# Reading a minibinder interface on a RES domain protein

The target, a RES domain-containing protein from Rhodanobacter: MRLWRLSRHASLDGRGGLFAAGRWHSQGRPVLYTATSPSGALVEVLVHLDVEPQEIPDGYRLLGVDVPDDAMNDARGEPMVGRSPNLDGSRALGDAWLRGCDSLLCRVPSAIISHTDNVLINPAHPDMTKVVLSIDEPFTFDGRLLGVVE

The starting design, a 68-residue minibinder: MSEDEIYRILRRLFKRYPRYRQDEEYIREMTEAFKRFYKYEGVKLENLTEEELRELFFDFLGEVLQMQ

Computed backbone of the complex, before any changes:
Amino acid sequence: MRLWRLSRHASLDGRGGLFAAGRWHSQGRPVLYTATSPSGALVEVLVHLDVEPQEIPDGYRLLGVDVPDDAMNDARGEPMVGRSPNLDGSRALGDAWLRGCDSLLCRVPSAIISHTDNVLINPAHPDMTKVVLSIDEPFTFDGRLLGVVE
Amino acid sequence: MSEDEIYRILRRLFKRYPRYRQDEEYIREMTEAFKRFYKYEGVKLENLTEEELRELFFDFLGEVLQMQ
Repeated sequence: MRLWRLSRHASLDGRGGLFAAGRWHSQGRPVLYTATSPSGALVEVLVHLDVEPQEIPDGYRLLGVDVPDDAMNDARGEPMVGRSPNLDGSRALGDAWLRGCDSLLCRVPSAIISHTDNVLINPAHPDMTKVVLSIDEPFTFDGRLLGVVE
Repeated sequence: MSEDEIYRILRRLFKRYPRYRQDEEYIREMTEAFKRFYKYEGVKLENLTEEELRELFFDFLGEVLQMQ
């Protein structure tokens, strides 16, 4: 199965999570945030951008990350940890999954689009050796995504 | 550059983004995360030009935006 990430770094070590908290984790453990489609990854990034395309930093890459199909079947929970009620609650759920290290993957609801799941990858899980960066290509934000007409 | 200069530059850069614009505590949190990230990478931030600091900021932002 192929998962998707939009980043300036072509790395799967998840060290952004080691140094910064996110919606589903507290600072202190590596974690990778992915989406189930390229457009999903784009949406999760795009909602945080309120700038003209010329102000968006260049150097973004579209990353395709292949995971074992059986890892998805074994993923922690759908609606895995229940609903994500607030940021403290969602972080507690993700932290428990990372600390428990029982599965490679964790399915989490998108905070942006209903009926949409995103997928977290735990780099500390033994099956991380089966995760492959299969796509790594330059990505340019289309100006129409930010309301620029021309 | 000094620690105070580094903070002022990063704060200005973070304020361009809606997620951080109104949340000074979160800007402080992310500034500390930025500093931890590049300390781990072996980068001495005080030795950078402002332009170099901006490039590291954009790299860091590219790492963390999808986590929000």

The binder's helix 3 runs past the target's R5 to H9 and ends among Y33, V45 and H48. Helix 2 covers the target's F19 and A20, while helix 1 approaches its L49 and E55.

All structures and binding effects here are computed, not measured. Each mutant carries one swap in the binder and is compared with the parent sequence, the best design so far.

## The end of helix 3

Is predicted binding to the target diminished in the Q66M mutant?

Result: No, it is enhanced. Glutamine touches the target's R5, Y33, A41 and V45 and hydrogen-bonds to the L6 backbone. Methionine gives up that bond but keeps those neighbors and fits against L6 and T34, suggesting that this largely hydrophobic pocket prefers a flexible nonpolar chain. Q66M joins the parent sequence.

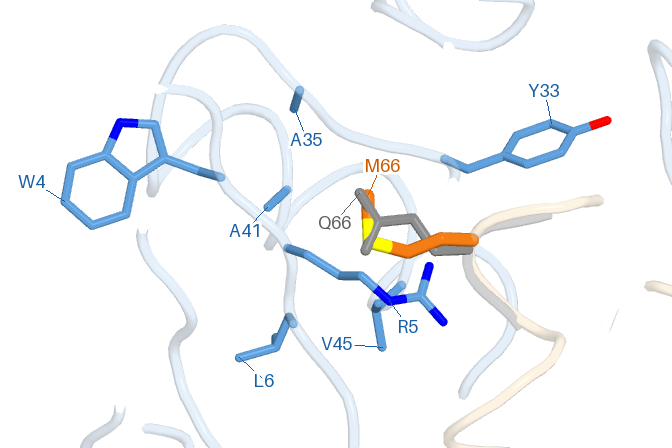
Q66M near the target's R5, L6, Y33, A41 and V45, with the old side chain gray, the new one orange and target residues blue. The close-ups each come from a single predicted structure, whose polar contacts are dashed; the text counts only contacts that most of the models share.

Will M67L let the binder engage the target more strongly?

Result: No, less strongly, by prediction. Leucine keeps methionine's backbone bond to the target's R23 and its contact with H25 and Y33, but leaves G16, G17 and A20. The binder's E63 also loses hold of target G16. Perhaps the branched chain fits poorly here. M67 stays.

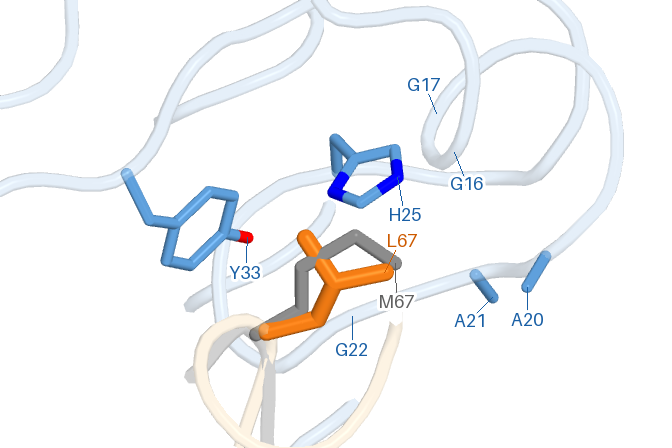
M67L beside the target's G16, A20, H25 and Y33.

How does M67S affect the binder's affinity for the target?

Result: No discernible effect is predicted. Of methionine's target contacts, serine keeps only Y33 and the R23 backbone bond. The binder's L65 gains a backbone bond to target H48 as Q68 slips off it. Since serine touches less than leucine, lost side-chain contact at 67 cannot alone explain leucine's result. M67 stays.

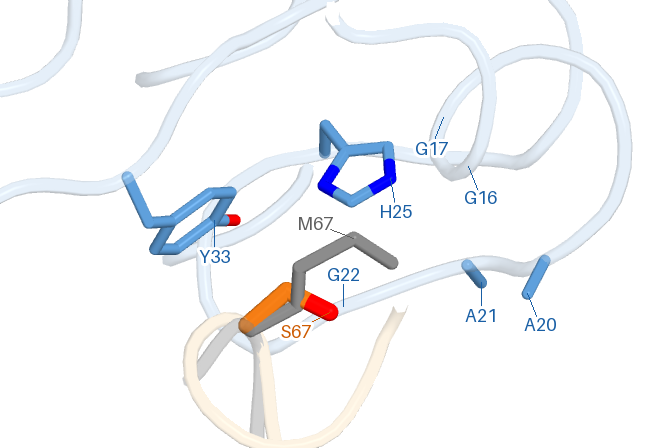
M67S beside the target's G16, A20, H25 and Y33.

What's the likely effect of M66L?

Result: Likely a loss in binding. Leucine touches the target's R5 and V45 but misses L6, Y33, T34 and A41, and the binder's G62 loses its backbone bond to target S7. The pocket seems to need methionine's reach as well as its nonpolar character. M66 stays.

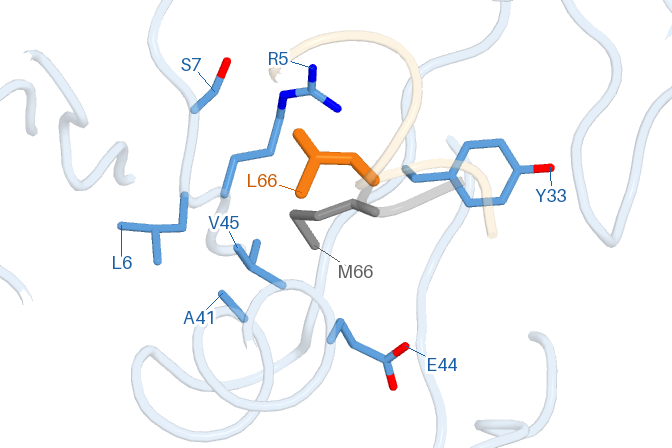
M66L among the target's R5, L6, Y33, A41 and V45.

## Helices 1 and 2

Does F37M, in helix 2, diminish predicted binding?

Result: No, it enhances it. Phenylalanine lies against the target's R15 and F19, methionine against F19 alone. A flexible chain may settle more comfortably on that ring, though the contacts do not explain the gain. F37M is carried forward.

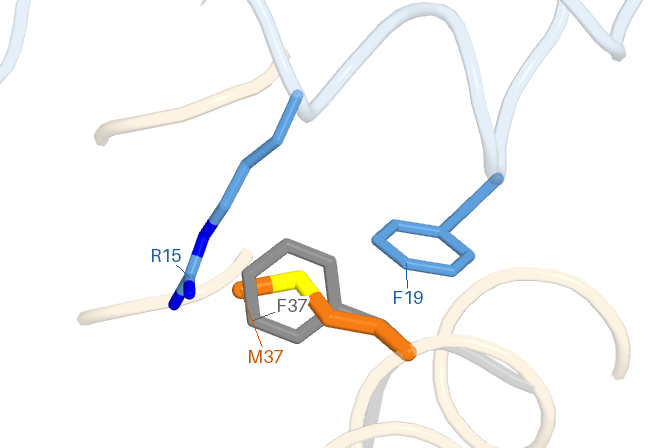
F37M next to the target's R15 and F19.

Will R16K, in helix 1, strengthen the binder's hold?

Result: No, the predicted hold is about as strong. In this parent, arginine only grazes the target's D50, whereas lysine forms a salt bridge with target E55. The binder's Y20 gains a hydrogen bond to target H48, but its P18 and R21 lose D50. These changes may cancel, and R16 stays.

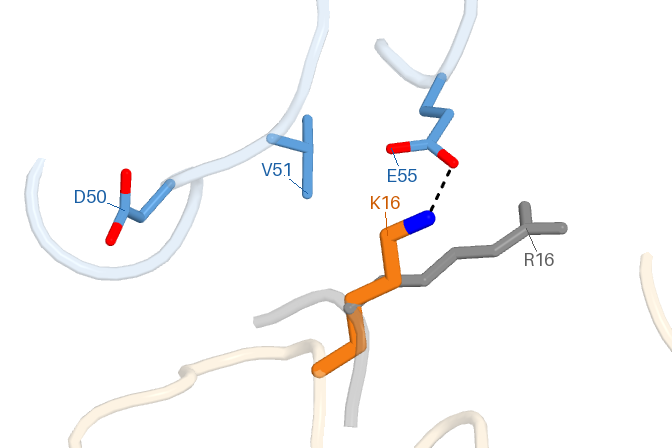
R16K near the target's D50, V51 and E55.

What does M30I, in helix 2, do to affinity?

Result: Predicted affinity decreases. Both side chains merely brush the target's A20, and the binder's P18 loses contact with target D50. The local contacts offer little explanation, though isoleucine, branched close to the backbone, may suit the helix less well. M30 stays.

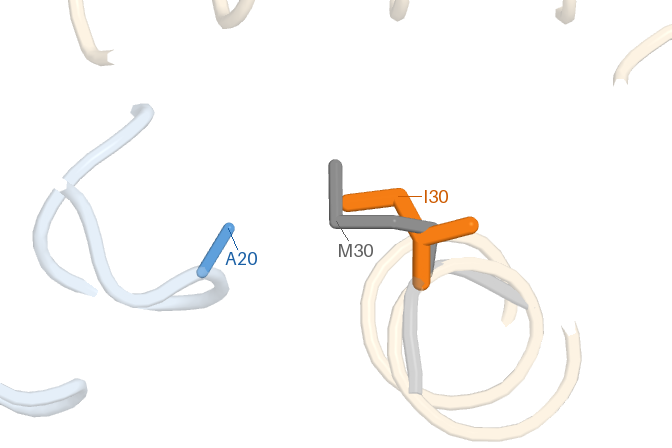
M30I near the target's A20.

## Where helices 2 and 3 meet the target

What's the likely effect of E63L, in helix 3?

Result: Likely no real change. Glutamate forms a salt bridge with the target's R5 and a hydrogen bond to the G16 backbone, but sits near the like-charged D13. Leucine loses all of these, keeps the backbone bond to R5, and rests against H9, R15 and G16. New backbone bonds from the binder's D59 and G62 to target H9 and R8 may help compensate. E63 stays.

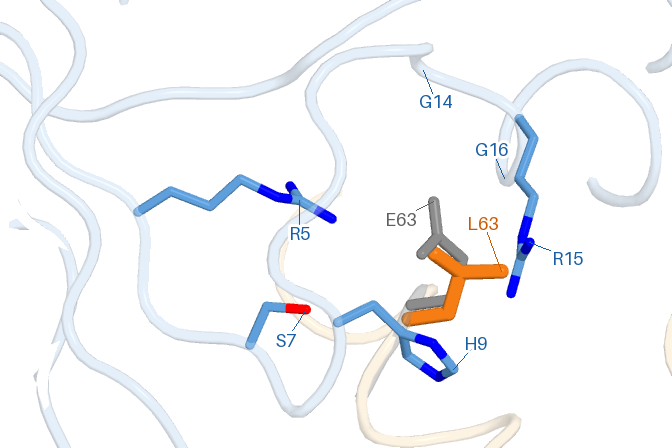
E63L among the target's R5, H9, R15 and G16.

Is predicted binding diminished in the M37V mutant?

Result: Yes, greatly. Valine still touches the target's F19, but the binder's R36 comes off that ring and F58 leaves target R8. A new salt bridge from binder E29 to target R91 does not make up the difference. Short, branched valine may shift how helix 2 sits. M37 stays.

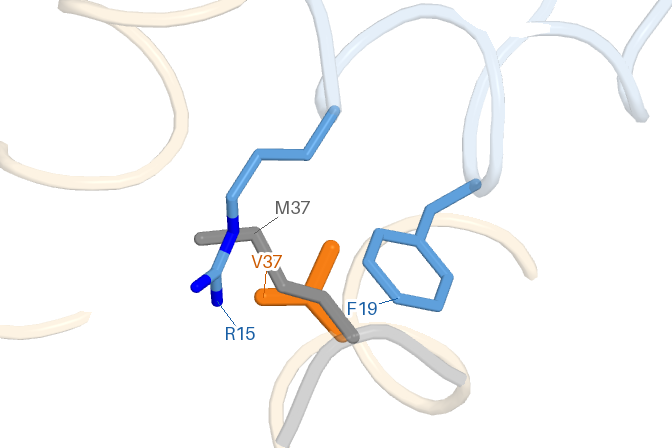
M37V next to the target's R15 and F19.

Will M67R let the binder engage the target more strongly?

Result: No, far less strongly, by prediction. Arginine keeps the target's R23, H25 and Y33 but exchanges G16 and A20 for G22. Despite some new contacts elsewhere, the binder's R36 loses target F19 and Q27, and its R21 loses D50. A bulky positive group near target R23 may unsettle the wider interface. M67 stays.

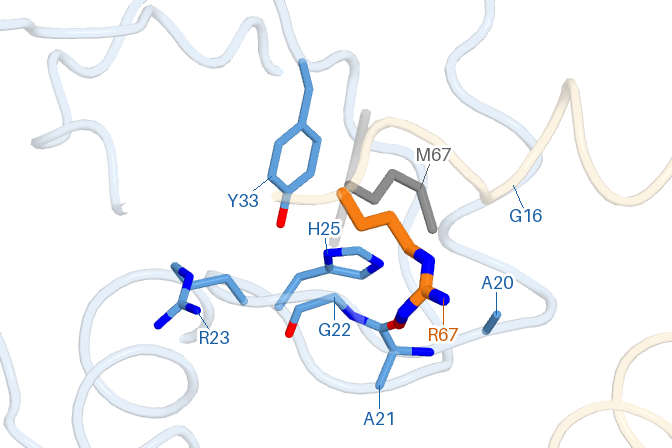
M67R beside the target's G22, R23, H25 and Y33.

How does E63Q affect affinity?

Result: Predicted affinity decreases. Glutamine escapes the repulsion from the target's D13, but loses R5 and G16 and touches only H9. Leucine also lacks the charge and is tolerated, so the likelier cause is losing the R5 backbone bond and G16 contact that glutamate and leucine share. E63 stays.

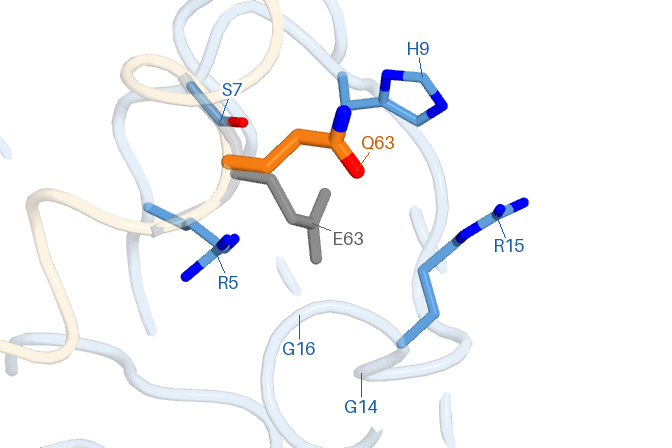
E63Q among the target's R5, H9 and G16.

What's the likely effect of F58L, in helix 3?

Result: Likely no real change in binding. Phenylalanine spans the target's R8 and P57, while leucine reaches only R8, and the binder's M66 picks up target E44. The aromatic ring appears dispensable, but with no gain, F58 stays.

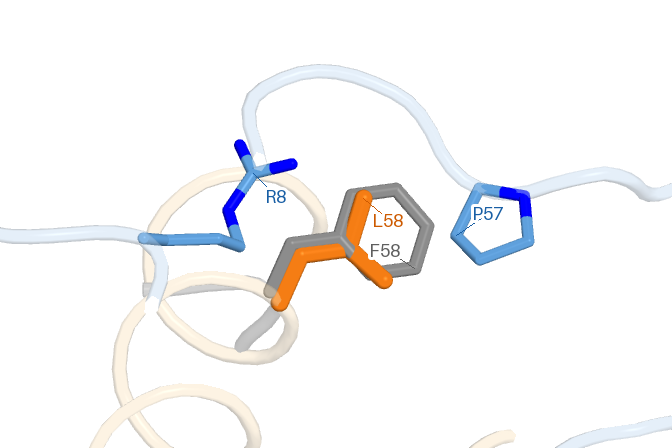
F58L by the target's R8 and P57.

## The loop after helix 1 and the flank of helix 3

Does P18L, in the loop, diminish predicted binding?

Result: No, it enhances it. Proline rests on the target's D50, while leucine only skims H48 and D50. The binder's Y17 leaves target L49, but Y17 and R19 form backbone-to-backbone hydrogen bonds with target D50 and H48, respectively. Removing proline's rigid ring plausibly lets the loop line up with the target's backbone. P18L joins the parent sequence.

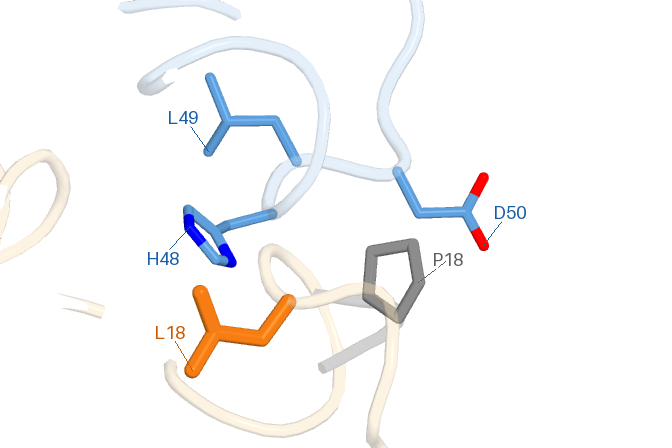
P18L near the target's H48, L49 and D50.

Will R21V, in the same loop, strengthen the binder's hold?

Result: No, the predicted hold is about as strong. Arginine forms a salt bridge with the target's D50, and valine makes no lasting target contact. The bridge apparently adds little, as is common for charge pairs near water. R21 stays.

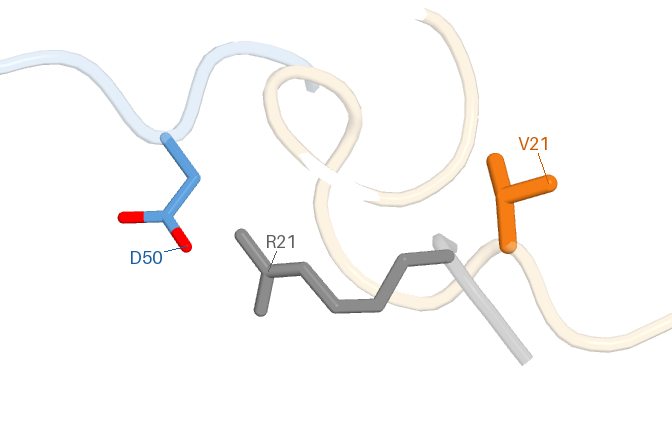
R21V near the target's D50.

What does L18E do to affinity?

Result: Predicted affinity decreases. Glutamate, like leucine, skims the target's H48, but it loses the light touch on D50. Repulsion from that aspartate is a possible cause, although so few contacts leave the reason uncertain. Simply avoiding proline seems insufficient, and L18 stays.

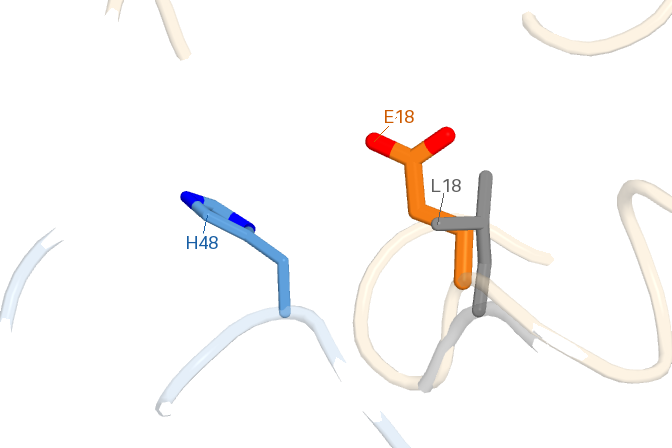
L18E near the target's H48.

What's the likely effect of F58I, in helix 3?

Result: Likely no real change in binding. Like leucine, isoleucine keeps the target's R8 and gives up P57, while the binder's R54 gains a salt bridge with target E55. The position seems tolerant of different hydrophobic shapes. F58 stays.

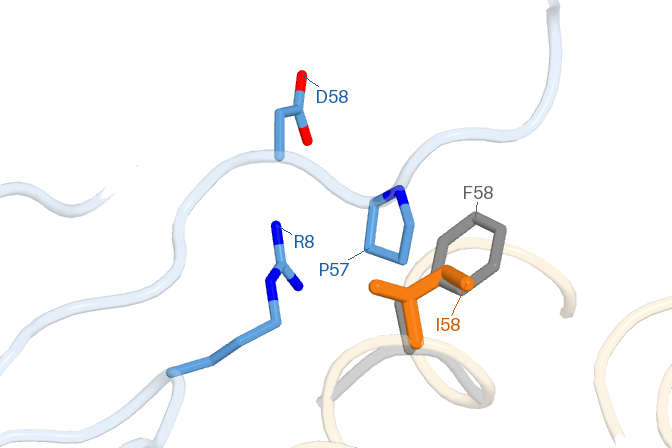
F58I by the target's R8, P57 and D58.

## The whole interface

The best design overall carries Q66M+F37M+P18L. Its predicted binding is far better than the starting design's, and its interface is modelled with confidence.

Its sequence: MSEDEIYRILRRLFKRYLRYRQDEEYIREMTEAFKRMYKYEGVKLENLTEEELRELFFDFLGEVLMMQ

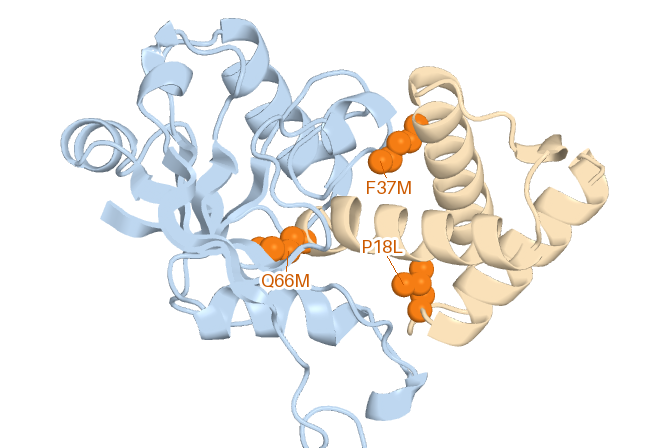
The final complex, with the target pale blue, the binder pale orange and the side chains that differ from the start as orange spheres.

## What this target wants

The predictions favor a long, flexible, nonpolar side chain at binder position 66, filling the pocket around the target's L6, Y33, A41 and V45. They also favor methionine at 37, against target F19, which the binder's R36 and Y40 help cover. At 18 they prefer leucine to proline or glutamate, with the neighboring backbone bonded to target H48 and D50.

At binder position 63, glutamate and leucine both serve, apparently by staying in touch with target R5 and G16. Position 67 accepts methionine or serine. There is further latitude at 58 (phenylalanine, leucine or isoleucine), 16 (arginine or lysine) and 21 (arginine or valine).

The predictions weigh most heavily against valine at 37 and arginine at 67, and also against leucine at 66 or 67, isoleucine at 30 and glutamine at 63. Overall, they appear to reward side-chain fit and backbone pairing more than any single salt bridge tested.